Mutating a minibinder against a ubiquitin-like domain from grasses

A surface that mixes arginines, aromatic rings and a glycine-containing loop poses an awkward chemical problem. Its rings offer nonpolar packing, but its charges and exposed backbone are well served by water, and a binder that covers them must replace the interactions they lose. Here that surface belongs to a ubiquitin-like domain-containing protein from the grass family, Poaceae, and the binder is a helical miniprotein of 68 residues. All structures and outcomes below are computed, not measured.

Target sequence: QHKHIGVDMSRQGVDEEEEDRKPVIKPGVHVTLKVRNTDGHTVYRTMRRTEQLQSLMDFYYASVPAVQRGTGRFLYDGGRLRGWQTPAELQMEDGDEVDFFTELLGGGG

Starting binder: PESPGELIERVVRDNGLQREFDQMDLKDDEILYRKAQEAMARAGGDEALAYRIFQEAALAFFEALRAQ

The two are predicted to dock like this:
């Protein structure tokens, strides 16, 4: 499925400004994750694979002050993340995406 | 060595609390995690004691949550 079109570019002015230079990444020690919300805002964080994901969540809330801390959910690979989990136990890899949602609407029912 | 998160998940499973646990928000997760850490610290490495201390705190916590 890699030939989808161009995407949802109809979004007017979608620019993929690649931030392709990340901090030095050491396999087995660090992982760079991105958090994306429904508005398309993306926050990147590099953390130790043994560090709790609470660190990523706290960083996200600090980056988006309009969102009240503790609200919403962080989703990865079809499941909800808990702050005490670590990238290592979930086998996360560089560039993996975490989705943040502030609404629990599963669609119209 | 069991982590506080593993202790939480084991106590939740053993005591039929999965439904309540799955509905918790992030702030409640943080509170529960702190309770697990404290239980393990008070138990001084005795895993059976840590379980008992945490189980009592967790049952009270979930009971309070249901009353809200």
């Amino acid at each position: 499925q890699h030939k989808h079109i161009g995407v949802d570019m109809s979004r007017q002015g979608v620019d993929e400004e690649e931030e392709d230079r990340k901090p030095v990444i050491k396999p087995g020690v660090h992982v760079t994750l991105k958090v994306r919300n429904t508005d398309g805002h993306t926050v990147y964080r590099t953390m130790r694979r043994t560090e709790q994901l609470q660190s990523l969540m706290d960083f996200y809330y600090a980056s988006v002050p309009a969102v009240q801390r503790g609200t919403g959910r962080f989703l990865y690979d079809g499941g909800r993340l808990r702050g005490w989990q670590t990238p290592a136990e979930l086998q996360m890899e560089d560039g993996d995406e975490v989705d943040f949602f502030t609404e629990l609407l599963g669609g119209g029912g | 060595p069991e982590s506080p998160g593993e202790l939480i998940e084991r106590v939740v499973r053993d005591n039929g609390l999965q439904r309540e646990f799955d509905q918790m928000d992030l702030k409640d997760d943080e509170i529960l995690y702190r309770k697990a850490q404290e239980a393990m610290a008070r138990a001084g490495g005795d895993e059976a004691l840590a379980y008992r201390i945490f189980q009592e705190a967790a049952l009270a916590f979930f009971e309070a949550l249901r009353a809200q």

In the starting model, binder I8, F21, D29 and Y33 gather around target W84. Binder D29 forms salt bridges with target R80 and R82, and binder E30 pairs with target R69. Binder L26 rests against target M57, Y61 and G70. Every mutation is made in the binder, on the best design so far.

1. Owing to D to F at position 22, the complex is predicted to weaken. Binder D22, in helix 2, only grazes target R80 and R82, and the variant cannot be placed reliably. An acid may suit this positive neighborhood even without close contact.

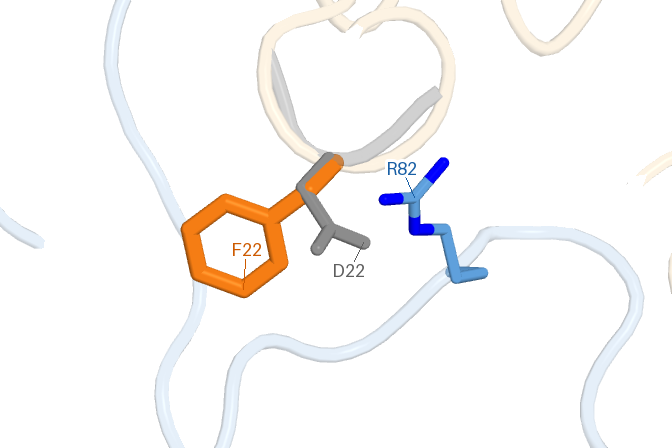
D to F at position 22 near target R82, overlaid on the earlier pose, with the old side chain gray, the new one orange and the target blue. Throughout, dashed lines are the polar contacts of just the one model drawn; the text follows the consensus of the predictions, so the two can differ.

2. The predicted effect of D to F at position 29 is a large drop in target engagement. Binder D29, in helix 3, pairs with target R80 and R82, which phenylalanine cannot do by charge. That loss probably explains why no dependable binding arrangement emerges.

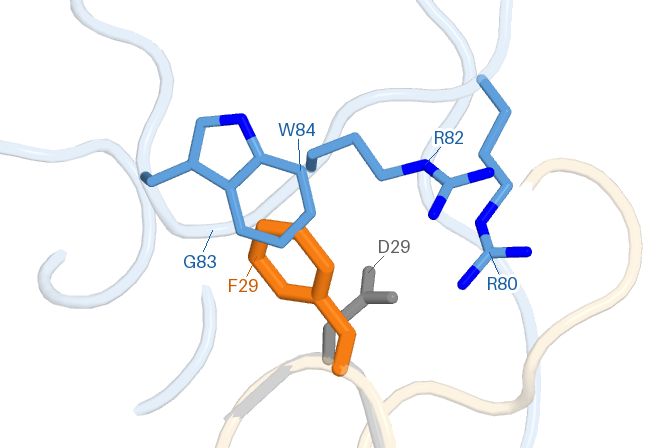
D to F at position 29, overlaid on the earlier pose, with target R80, R82 and W84.

3. The model says L to W at position 26 weakens the interface. The leucine, in helix 3, fits against target M57, Y61 and G70, whereas the variant's placement is uncertain. Tryptophan may be too bulky here.

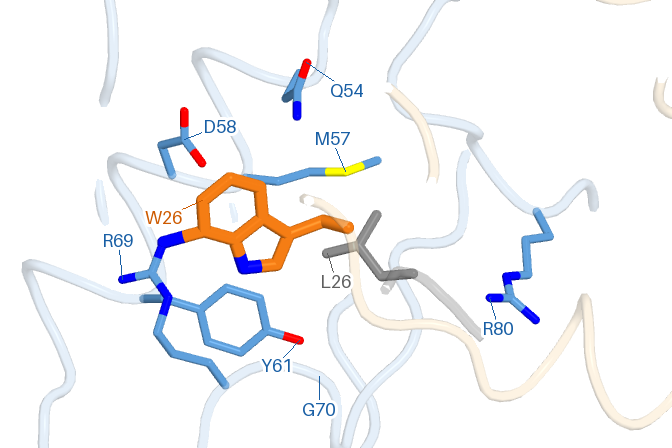
L to W at position 26, with target M57, Y61 and G70.

4. Owing to F to Y at position 21, the modelled complex weakens. Binder F21, in helix 2, lies against target R82 and W84, with a backbone hydrogen bond to that arginine. The added hydroxyl may be hard to accommodate, but there is no trustworthy pose to show how.

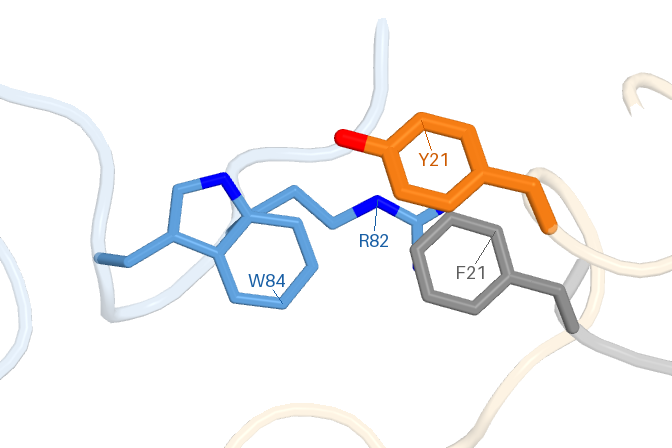
F to Y at position 21, with target R82 and W84.

5. With D to H at position 29 and E to F at position 30, predicted engagement falls sharply. These mutations remove the acids that pair with target R69, R80 and R82, and the binder finds no convincing position. Lost charge pairing is a likely cause, although mutating position 29 alone can already be very costly.

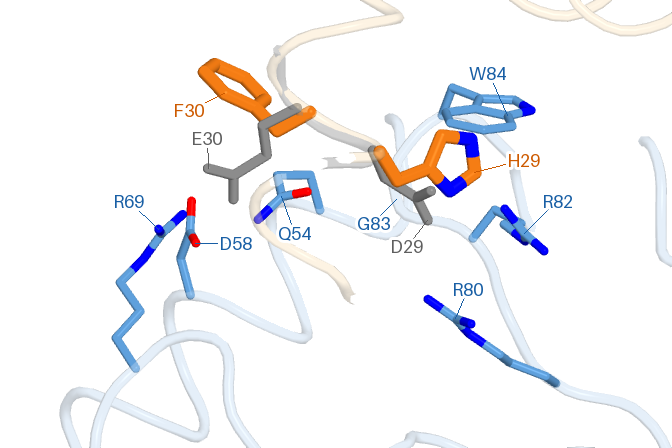
D to H at position 29 and E to F at position 30, overlaid on the earlier pose, with target Q54, R69, R80 and R82.

6. The model says E to W at position 9 greatly weakens the interface. Binder E9, in helix 1, merely brushes target W84, yet the variant fails to dock convincingly. The contacts do not explain so large a loss. The starting design remains the best so far.

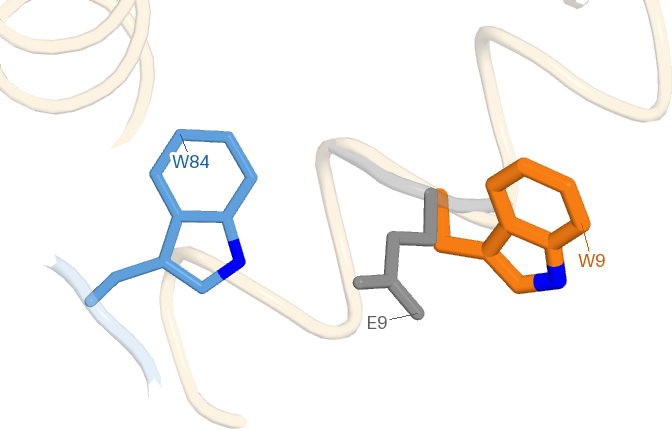
E to W at position 9, overlaid on the earlier pose, with target W84.

7. Owing to D to N at position 25, the complex is predicted to strengthen greatly. Either residue, in the loop before helix 3, scarcely reaches target G70 and R80. Elsewhere, binder L26 loses its packing against target Y61, and binder E30 its hydrogen bond to target Q54. These changes do not account for the gain, though a neutral amide might cost less to withdraw from water. N25 is carried forward.

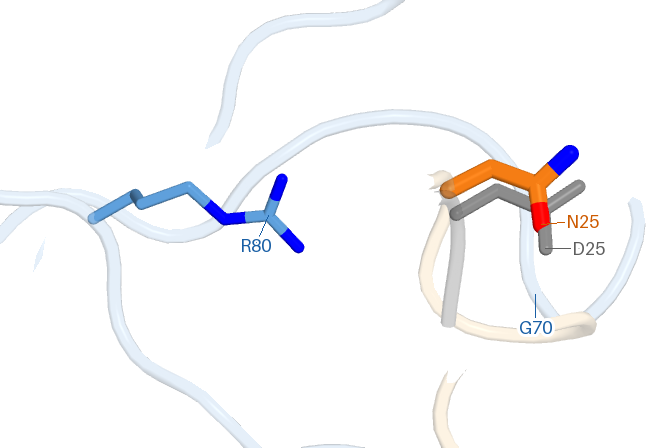
D to N at position 25, with target G70 and R80.

8. On this new background, the effect of F to Y at position 21 is much lower predicted engagement. Tyrosine keeps the old contacts and adds a hydrogen bond to target R82. However, binder D22 trades its backbone hydrogen bond to target R80 for a salt bridge with target R82, and binder E30 loses its pairing with target R69. An extra local bond may come at the price of a poorer overall fit.

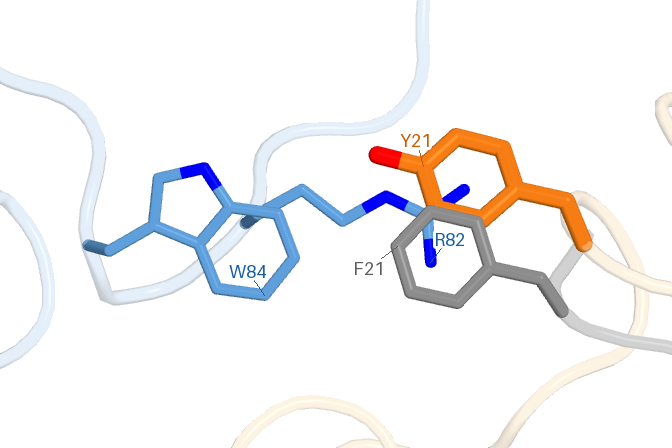
F to Y at position 21, with target R82 and W84.

9. The model says F to K at position 21 with K to R at position 27 weakens the interface severely. No reliable complex results. Binder K27, in helix 3, has only glancing contact with target Q68 and G70, so losing the ring against target R82 and W84 is the likelier cause, though the mutations are not separated.

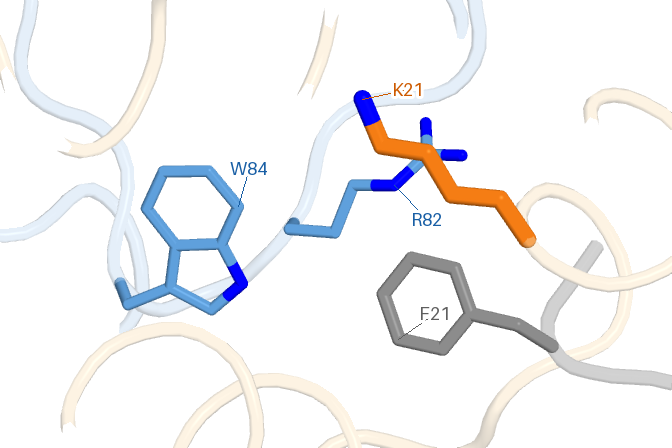
F to K at position 21, with target R82 and W84.

10. Owing to L to D at position 26, the predicted complex strengthens. Aspartate gives up contact with target M57, keeps target G70 and F74, packs against and hydrogen-bonds to target Y61, and forms a salt bridge with target R80. Its backbone also pairs with that of target G70 and G72. Nearby, binder Q23 and M24 gain backbone hydrogen bonds to target R73, and binder N25 settles against target T71. A compact side chain seems to let the backbones meet. D26 is kept.

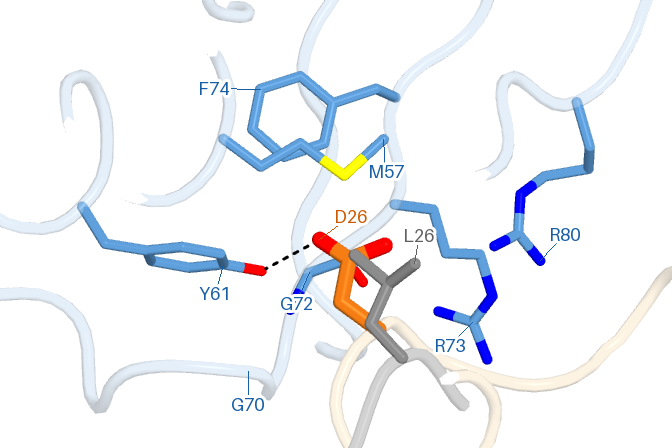
L to D at position 26, with target M57, Y61, G70, G72, F74 and R80.

11. With K to Q at position 27, predicted engagement is comparable to the best design so far. Both residues touch target G70 and bond to it backbone to backbone, which plausibly leaves the side chain free to vary. K27 stays.

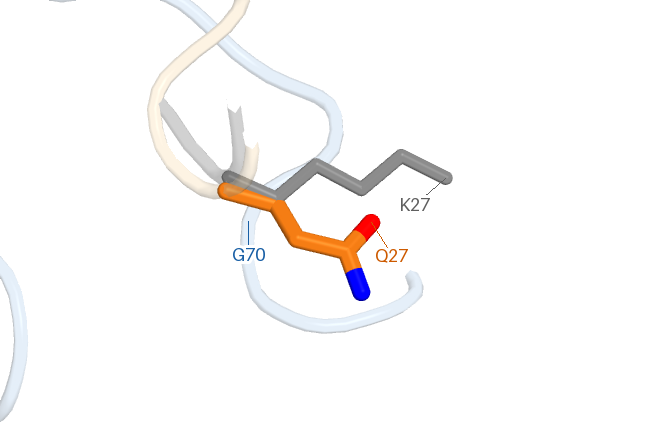
K to Q at position 27, with target G70.

12. The model says F to D at position 21 with Q to K at position 23 weakens the interface. Position 23, in helix 2, keeps its backbone bond to target R73. Binder D21 gains salt bridges to target R80 and R82 but loses the ring's packing, while binder D26 and D29 lose their bridges to target R80 and R82, respectively. The new acid may simply compete for arginines that already have partners.

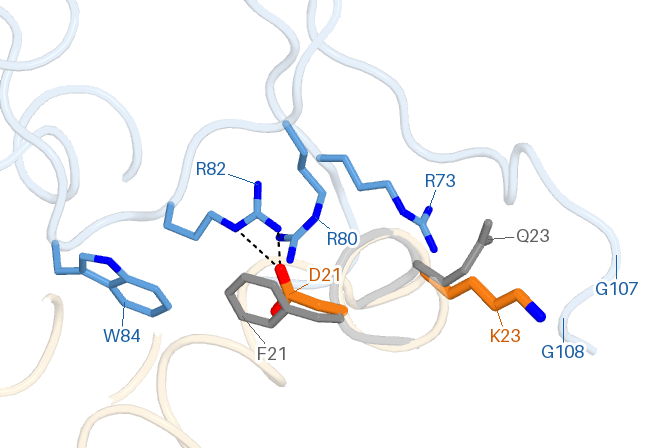
F to D at position 21 and Q to K at position 23, with target R73, R80, R82 and W84.

13. Owing to F to M at position 21 and Y to L at position 33, the computed complex weakens greatly. Methionine keeps the same contacts as phenylalanine. Leucine, in helix 3, still meets target W84 but cannot make tyrosine's hydrogen bond to target Q52. Flat rings may fit this patch better than aliphatic chains, though neither mutation can be blamed alone.

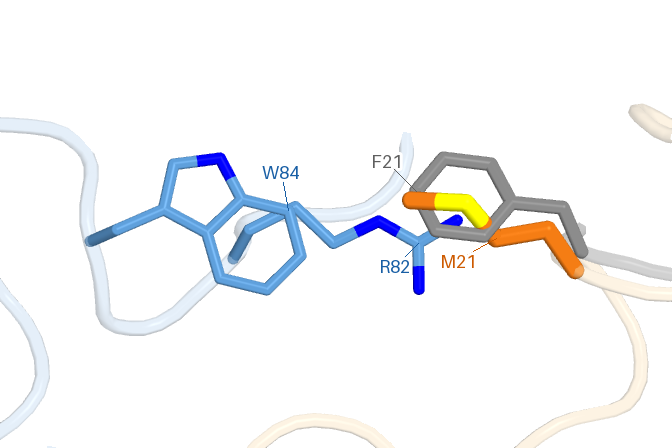
F to M at position 21, with target R82 and W84.

14. The joint effect of M to S at position 24 and D to N at position 26 is improved predicted engagement. In the binder's loop, serine retains the backbone bonds to target R73 and R80 and adds a hydrogen bond to target R82. Asparagine keeps aspartate's contacts except the salt bridge to target R80, suggesting that charge is dispensable at position 26. The credit cannot be divided, and both mutations are carried forward.

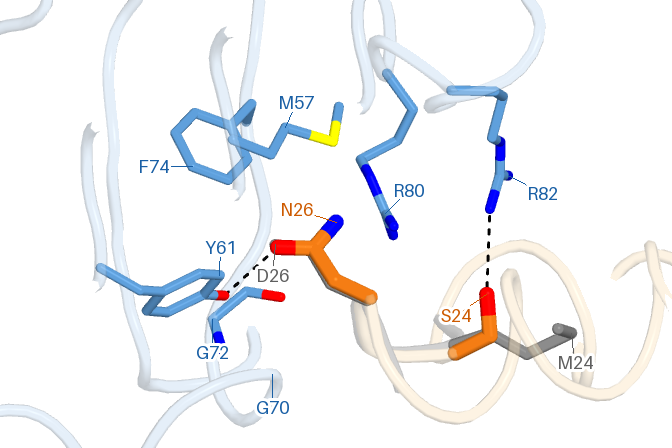
M to S at position 24 and D to N at position 26, with target Y61, G70, G72, R80 and R82.

15. The model says D to L at position 29 with E to L at position 30 weakens the interface drastically. Leucines cannot replace the salt bridges to target R69, R80 and R82 or the hydrogen bond to target Q54, and the binder's placement becomes uncertain. As in variants 2 and 5, losing binder D29 is a plausible cause.

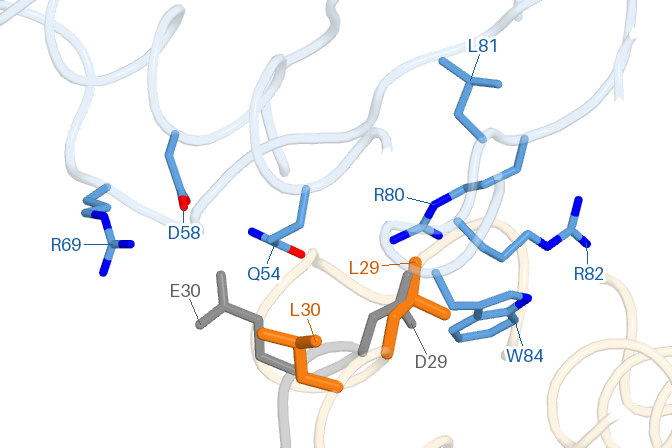
D to L at position 29 and E to L at position 30, with target Q54, R69, R80 and R82.

16. After S to Q at position 24, the complex is expected to hold about as before. Glutamine keeps the backbone bond to target R80 but loses the bonds to target R73 and R82. Perhaps in compensation, binder D22 pairs with target R82 and binder N25 rests against target G70. S24 stays.

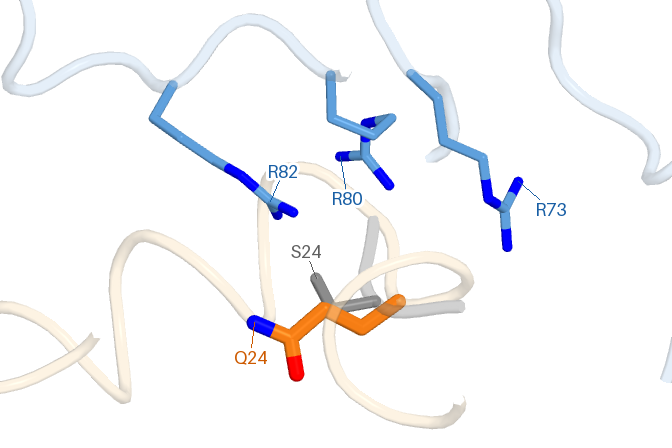
S to Q at position 24, with target R73, R80 and R82.

17. With Q to S at position 23 and K to Y at position 27, predicted engagement is essentially unchanged. The respective contacts with target R73 and G70 persist, probably because they rely mainly on backbone atoms. Neither mutation is adopted.

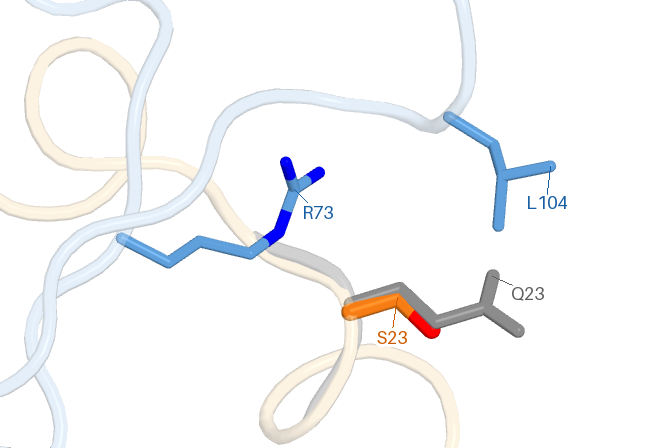
Q to S at position 23, with target R73 and L104.

18. The model says Q to D at position 23 leaves the interface about as strong as before. The backbone bond to target R73 remains, and the new acid finds no salt bridge, so its charge appears to add little. Q23 stays.

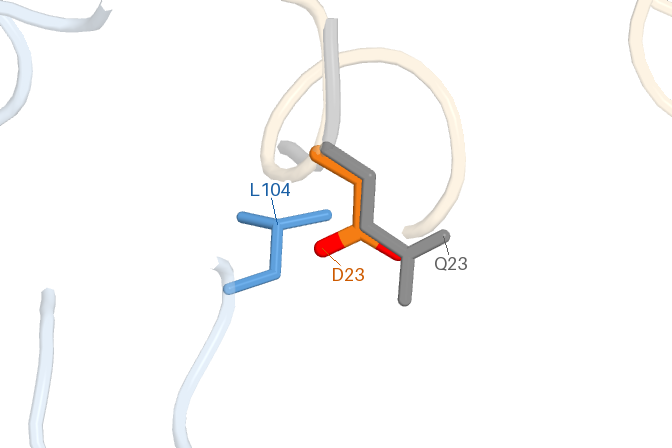
Q to D at position 23, with target L104.

19. After N to V at position 26 and E to Q at position 30, the predicted complex holds about equally well. Valine loses the hydrogen bond to target Y61 but preserves the backbone pairing and adds packing against target M57. Glutamine still touches target Q54 without bonding to it, and sheds both the salt bridge to target R69 and the repulsion from target D58. Binder N25 gains a hydrogen bond to target E103. Gains and losses may cancel, and neither mutation is kept.

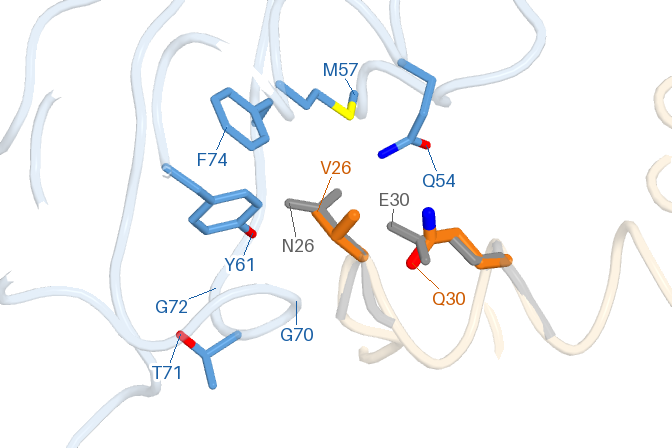
N to V at position 26 and E to Q at position 30, with target Q54, M57, Y61, G70, G72 and F74.

The best design overall is variant 14, which differs from the start by S24, N25 and N26. It is predicted to bind far better than the starting design, with a confidently modelled interface.

Final binder: PESPGELIERVVRDNGLQREFDQSNNKDDEILYRKAQEAMARAGGDEALAYRIFQEAALAFFEALRAQ

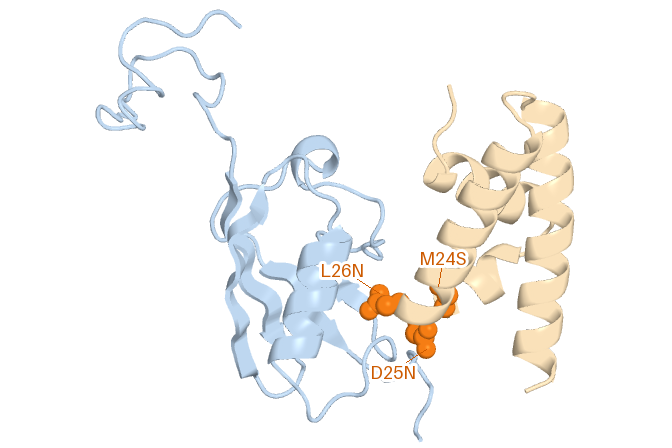
The final complex, with the target pale blue, the binder pale orange and side chains that differ from the start as orange spheres.

The predictions favor a binder with an aromatic patch, a well-placed acid and a stretch of closely fitting backbone. Binder F21 and Y33, supported by I8, cover target W84, although Y33 is never tested alone. Binder D29 supplies the negative charge for target R80 and R82. Binder positions 23 to 27 follow target G70 to R73, and do best with neutral asparagine at 25 and a compact residue at 26, such as asparagine accompanied by serine at 24.

Positions 23 and 27 tolerate varied side chains, and position 30 can lose its charge, at least alongside V26. The predictions disfavor replacing binder F21, even with tyrosine, removing the acid at 29, and putting large aromatic residues at 9, 22 or 26.